Scientist: The target is a fungal glutaredoxin: MFRPHMMLRSGLAGARRMLSTEMKSALDSAVSSAPVVLFMKGTPEQPQCGFSRNTIQILGYQGVDPKKFAAYNVLEDPELRNGIKEYSSWPTIPQLYINKEFIGGHDIVVSMSESGELADLLEKEDVLVEE

The starting binder is this nanobody: QVQLVESGGGLVQAGGSLRLSCAASRSNVVIPNMGWYRQAPGKQRELVADIRMNGKINYADSVKGRFTIARDNAKNTAYLQMNSLKPEDTAVYYCNALVLLVRGIELWGQGTQVTVSS

With each chain numbered sequentially, how does it sit?

Colleague: The nanobody's CDR1 and CDR2 loops cover a target helix at Ile56, Gly60 and Tyr61, and reach the tail at Val129 to Glu131. CDR3 runs from the target's Thr43 and Glu45 to its Pro66, Lys67 and Phe69. All structures and outcomes here are computed estimates, which only experiments could confirm.

Scientist: The first trial puts threonine in place of Val30 and glycine in place of Leu101. The originals rest on target Ile56 and Glu45, respectively.

Colleague: The pair is computed to be strongly unfavorable. Thr30 makes a backbone hydrogen bond to target Gln57, but Gly101 only grazes the surface, and binder Val29 leaves target Glu45. Lost packing probably matters, though either change could be responsible.

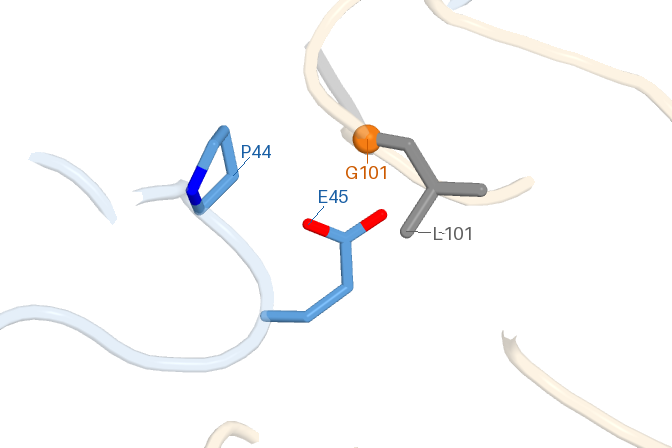
Glycine in place of Leu101 near target Pro44 and Glu45, with the old side chain gray, the new residue orange and the target blue. The close-ups each come from a single predicted structure, whose polar contacts are dashed; only those that persist from model to model count as bonds in the text.

Scientist: What about isoleucine in place of Leu98, which contacts target Pro66 and Val129?

Colleague: It underperforms badly in silico, with no reliable pose. Isoleucine branches closer to the backbone, so this site may depend on shape as well as hydrophobicity.

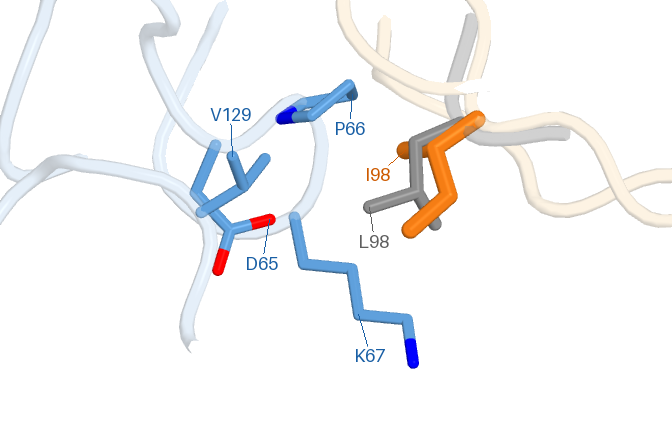
Isoleucine in place of Leu98, with target Pro66, Lys67 and Val129.

Scientist: And threonine in place of Leu101, against target Glu45?

Colleague: That is predicted to stabilize the complex and becomes the running best. Thr101 still touches target Glu45, while binder Val29 no longer does. A small polar group may suit this charged neighbor, but the contacts don't explain the gain.

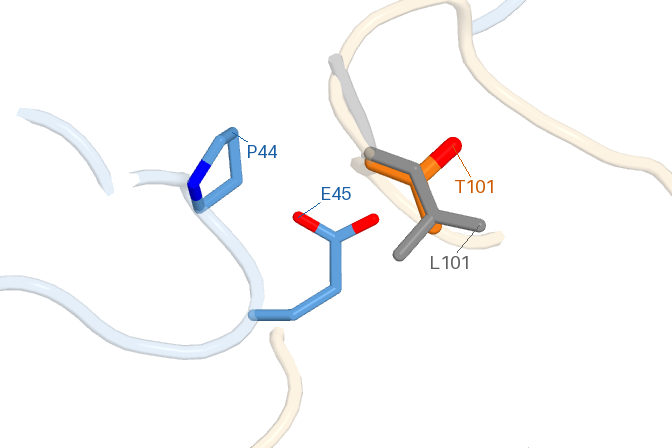
Threonine in place of Leu101 beside target Pro44 and Glu45.

Scientist: Next come glycine in place of Pro32 and methionine in place of Asn33. The proline lies on target Gly60, Gly63 and Pro66, the asparagine on Val129.

Colleague: The calculation heavily disfavors them, and no dependable pose emerges. Losing the rigid proline may loosen CDR1, although methionine could share the blame.

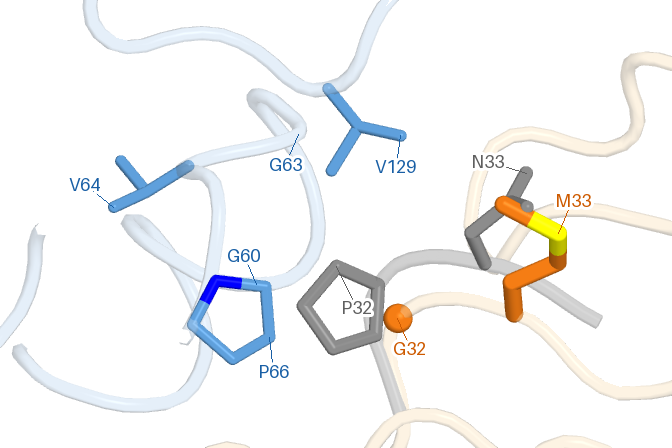
Glycine and methionine in place of Pro32 and Asn33, with target Gly60, Gly63, Pro66 and Val129.

Scientist: How does glutamate fare in place of Asn54, which leans on target Tyr61?

Colleague: It is computed to be unfavorable. That contact survives, but binder Glu106 loses its salt bridge to target Lys67, and binder Arg103 loses target Ala70 and Tyr72. Why CDR3 responds to this CDR2 change is unclear.

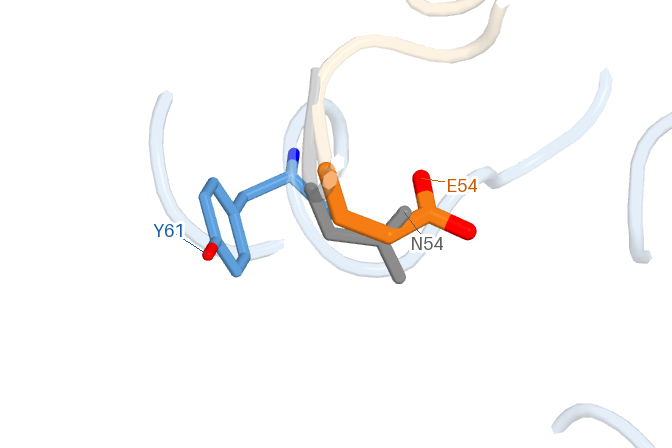
Glutamate in place of Asn54 beside target Tyr61.

Scientist: Consider methionine in place of Val102 and alanine in place of Ile105. The valine touches target Thr43 and bonds backbone to backbone with Ala71; the isoleucine just brushes Pro66.

Colleague: This version outperforms the running best in silico and replaces it. Met102 keeps those contacts and adds packing on target Pro44, Ala71 and Tyr72, while Ala105 remains peripheral. Binder Arg52 and Arg103 gain hydrogen bonds to the target backbone, though Arg103 gives up other contacts. Methionine's reach plausibly helps, but neither change is isolated.

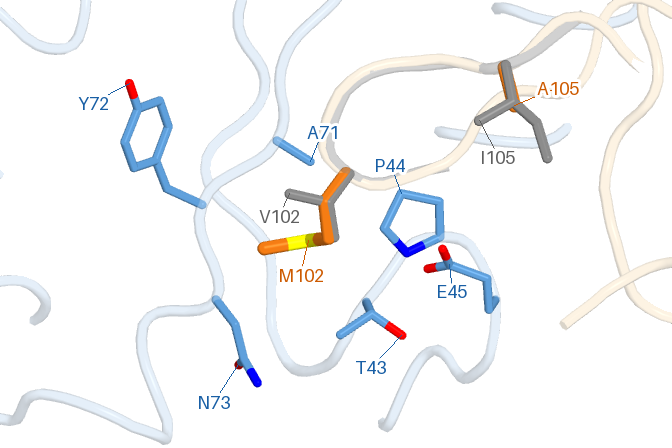
Methionine and alanine in place of Val102 and Ile105, with target Thr43, Pro44, Ala71 and Tyr72.

Scientist: Now take tryptophan in place of Pro32, isoleucine in place of Asn54, glycine in place of Thr101 and isoleucine in place of Met102. The originals meet the target around Gly60, Tyr61, Glu45 and Thr43, respectively.

Colleague: Together they are predicted to destabilize the complex severely, leaving the pose uncertain. Tryptophan may be too bulky for proline's spot, but all three loops change at once.

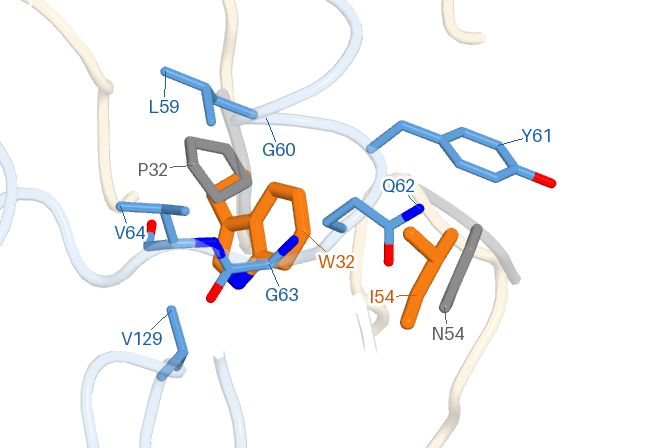
Tryptophan and isoleucine in place of Pro32 and Asn54, overlaid on the earlier design's pose near target Gly60 and Tyr61.

Scientist: What about arginine in place of Asn54, leucine in place of Thr101, alanine in place of Met102 and glutamate in place of Ala105? Those residues currently sit by target Tyr61, Glu45, Thr43 and Pro66, in that order.

Colleague: The set is disfavored by the calculation. Three positions keep their contacts, but Ala102 retains only its backbone bond to target Ala71, and binder Arg103 trades its bond there for contact with Ala70. Losing methionine's packing is one possible cause.

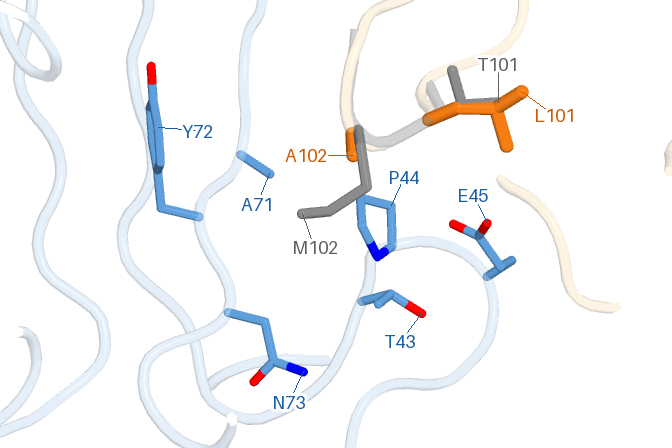
Alanine and leucine in place of Met102 and Thr101, with target Thr43, Pro44, Glu45 and Ala71.

Scientist: Suppose we have tyrosine in place of Leu100, which nestles among target Ile56, Leu59, Pro66 and Phe69.

Colleague: It underperforms in silico. Tyr100 adds packing on target Gly60 and Val64 and hydrogen bonds to the backbone of Leu59 and Val64, yet binder Pro32 loses target Gly63. The ring may crowd CDR1, so more contacts need not mean a better fit.

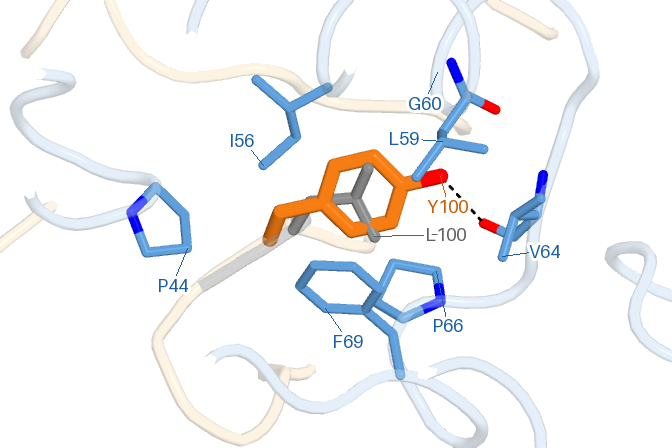
Tyrosine in place of Leu100 among target Ile56, Leu59, Val64, Pro66 and Phe69.

Scientist: And tyrosine in place of Leu100, in that same pocket, along with valine in place of Asn33, on target Val129?

Colleague: The computed effect is about neutral, so the running best stands. Tyr100 makes the same contacts, and Val33 takes over on target Val129, which binder Arg52 leaves. Since tyrosine alone is unfavorable, valine appears to compensate, perhaps by offering a nonpolar partner to a nonpolar residue.

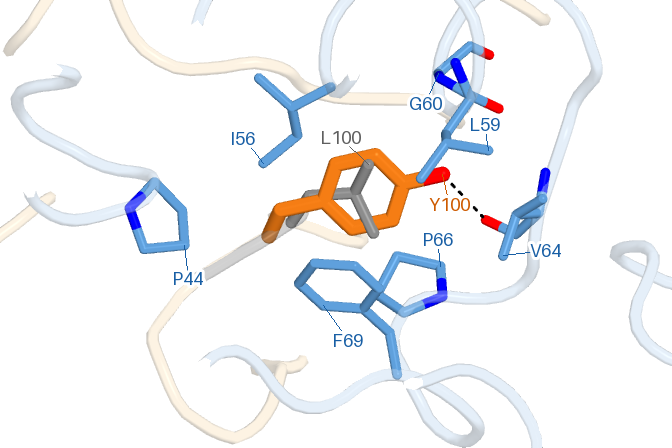
Tyrosine in place of Leu100, with target Leu59, Gly60, Val64 and Pro66.

Scientist: Another trial has serine in place of Asn33, tyrosine in place of Arg52, asparagine in place of Met53 and threonine in place of Leu98. Met53 covers target Gly60 and Tyr61, and the others all touch Val129. Leu98 also meets target Pro66, and Arg52 bonds to Glu130 and Glu131.

Colleague: That combination is computed to be highly unfavorable and yields no trustworthy pose. Replacing two hydrophobic side chains with small polar ones may remove essential packing.

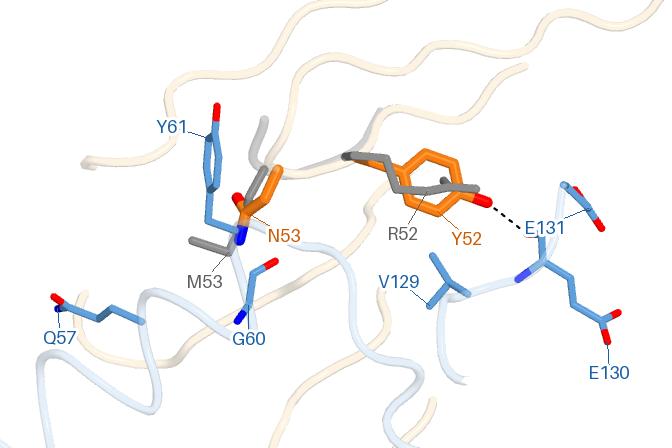
Tyrosine and asparagine in place of Arg52 and Met53, with target Gly60, Tyr61 and Val129 to Glu131.

Scientist: What of glutamine in place of Arg26, which has no lasting target contact, and tyrosine in place of Arg52, on the target's tail?

Colleague: They perform about level with the running best in silico and aren't kept. Tyr52 stays on target Val129 without the hydrogen bond to Glu130 or salt bridge to Glu131. Those links seem dispensable, which points to the other changes in the previous trial.

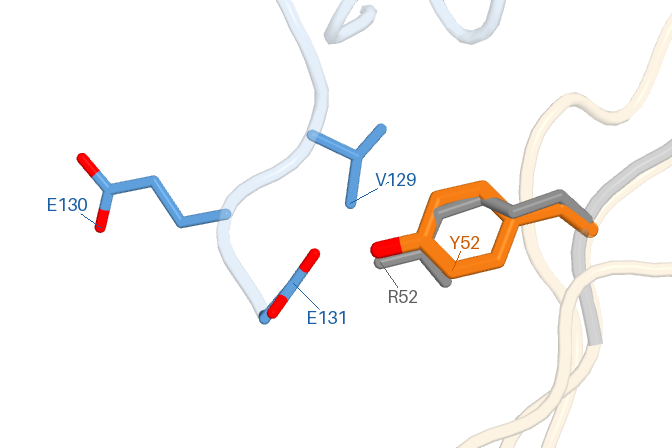
Tyrosine in place of Arg52 beside target Val129, Glu130 and Glu131.

Scientist: Then there are glycine in place of Pro32, isoleucines in place of Asn54 and Asn58, and arginine in place of Gly104. The first two positions sit around target Gly60 and Tyr61; Asn58 skims target Glu131, and Gly104 skims Pro66 and Phe69.

Colleague: The calculation strongly disfavors this set, and the pose is unresolved. Every variant lacking Pro32 behaves this way, suggesting it shapes the loop, though it never changes alone.

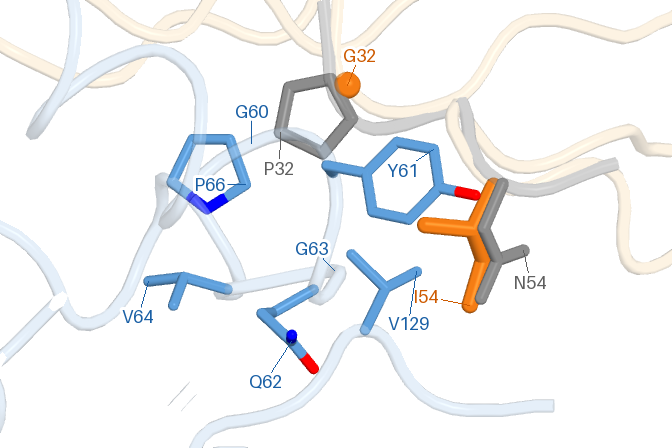
Glycine and isoleucine in place of Pro32 and Asn54, overlaid on the earlier design's pose near target Gly60, Tyr61 and Pro66.

Scientist: How about valine in place of Asn33, tyrosine in place of Leu100, leucine in place of Thr101 and serine in place of Met102? The originals contact the target at Val129, the Ile56 pocket, Glu45, and Thr43, Pro44, Ala71 and Tyr72, respectively.

Colleague: They are predicted to stabilize the complex, giving a new running best. Val33, Tyr100 and Leu101 contact the target as in earlier trials. Ser102 gives up methionine's contacts for hydrogen bonds with target Glu45, and Ala105 settles onto target Pro66 and Lys67, while Pro32 and Leu98 lose some packing. The first two changes are neutral together, so the gain probably involves positions 101 and 102, perhaps through serine's hydroxyl.

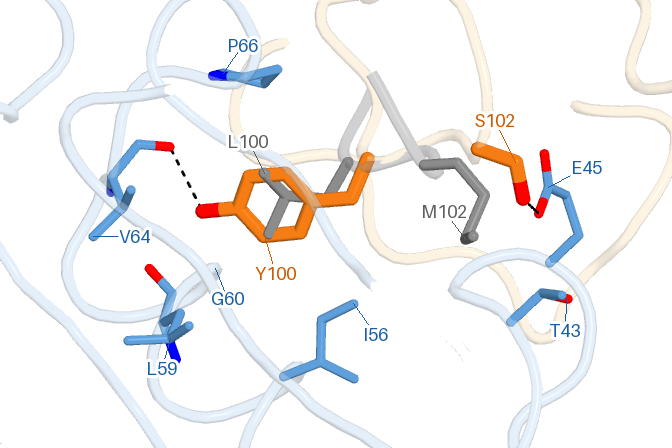
Tyrosine and serine in place of Leu100 and Met102, with target Glu45, Leu59, Val64 and Pro66.

Scientist: And lysine in place of Asn28, which hydrogen bonds to target Gln46 and the backbone of Glu45?

Colleague: A large destabilization is predicted. Lys28 makes backbone bonds to target Glu45 and Arg53 but merely rests against Gln46. Binder Val30 loses target Ile56, Leu101 loses Glu45, and Ser102 loses its backbone bond there. The longer side chain seems to disturb both loops.

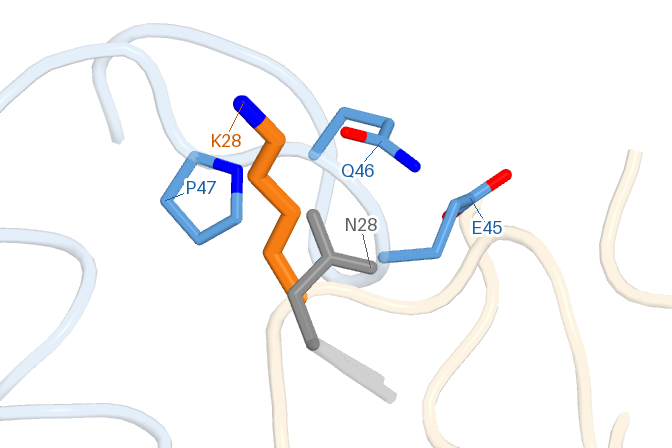
Lysine in place of Asn28 beside target Glu45, Gln46 and Pro47.

Scientist: Which design comes out best overall?

Colleague: The one carrying Val33, Tyr100, Ser102 and Ala105, with Leu101 restored. It far outperforms the start in silico and has a confidently predicted interface: QVQLVESGGGLVQAGGSLRLSCAASRSNVVIPVMGWYRQAPGKQRELVADIRMNGKINYADSVKGRFTIARDNAKNTAYLQMNSLKPEDTAVYYCNALVYLSRGAELWGQGTQVTVSS

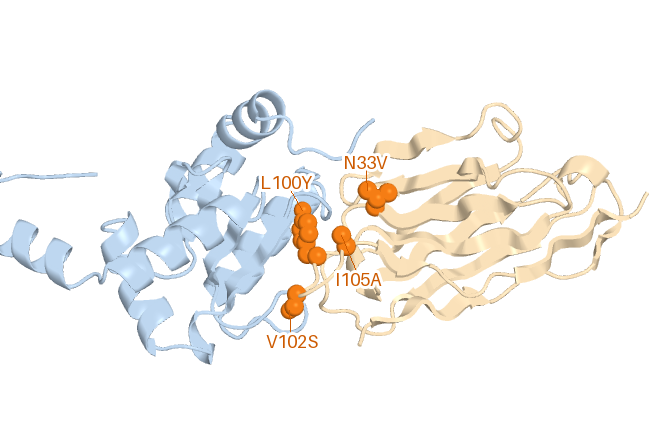
The final complex, with the target pale blue, the binder pale orange and side chains differing from the start as orange spheres.

Scientist: So what does this target want from a binder?

Colleague: The predictions favor nonpolar packing over the target's helix, Pro66 and Val129, supplied by binder Val30, Pro32, Val33, Met53 and Leu98. Position 100 fills the pocket by target Ile56 and Phe69, with tyrosine favored only alongside other changes. Around target Glu45, they favor short hydrogen bonders, binder Asn28 and Ser102, with leucine or threonine at 101. Binder Glu106 pairs with target Lys67, while Arg52's charge looks optional. They argue against isoleucine at 98, lysine at 28 and glutamate at 54, and less certainly against glycine at 101 or replacing Pro32.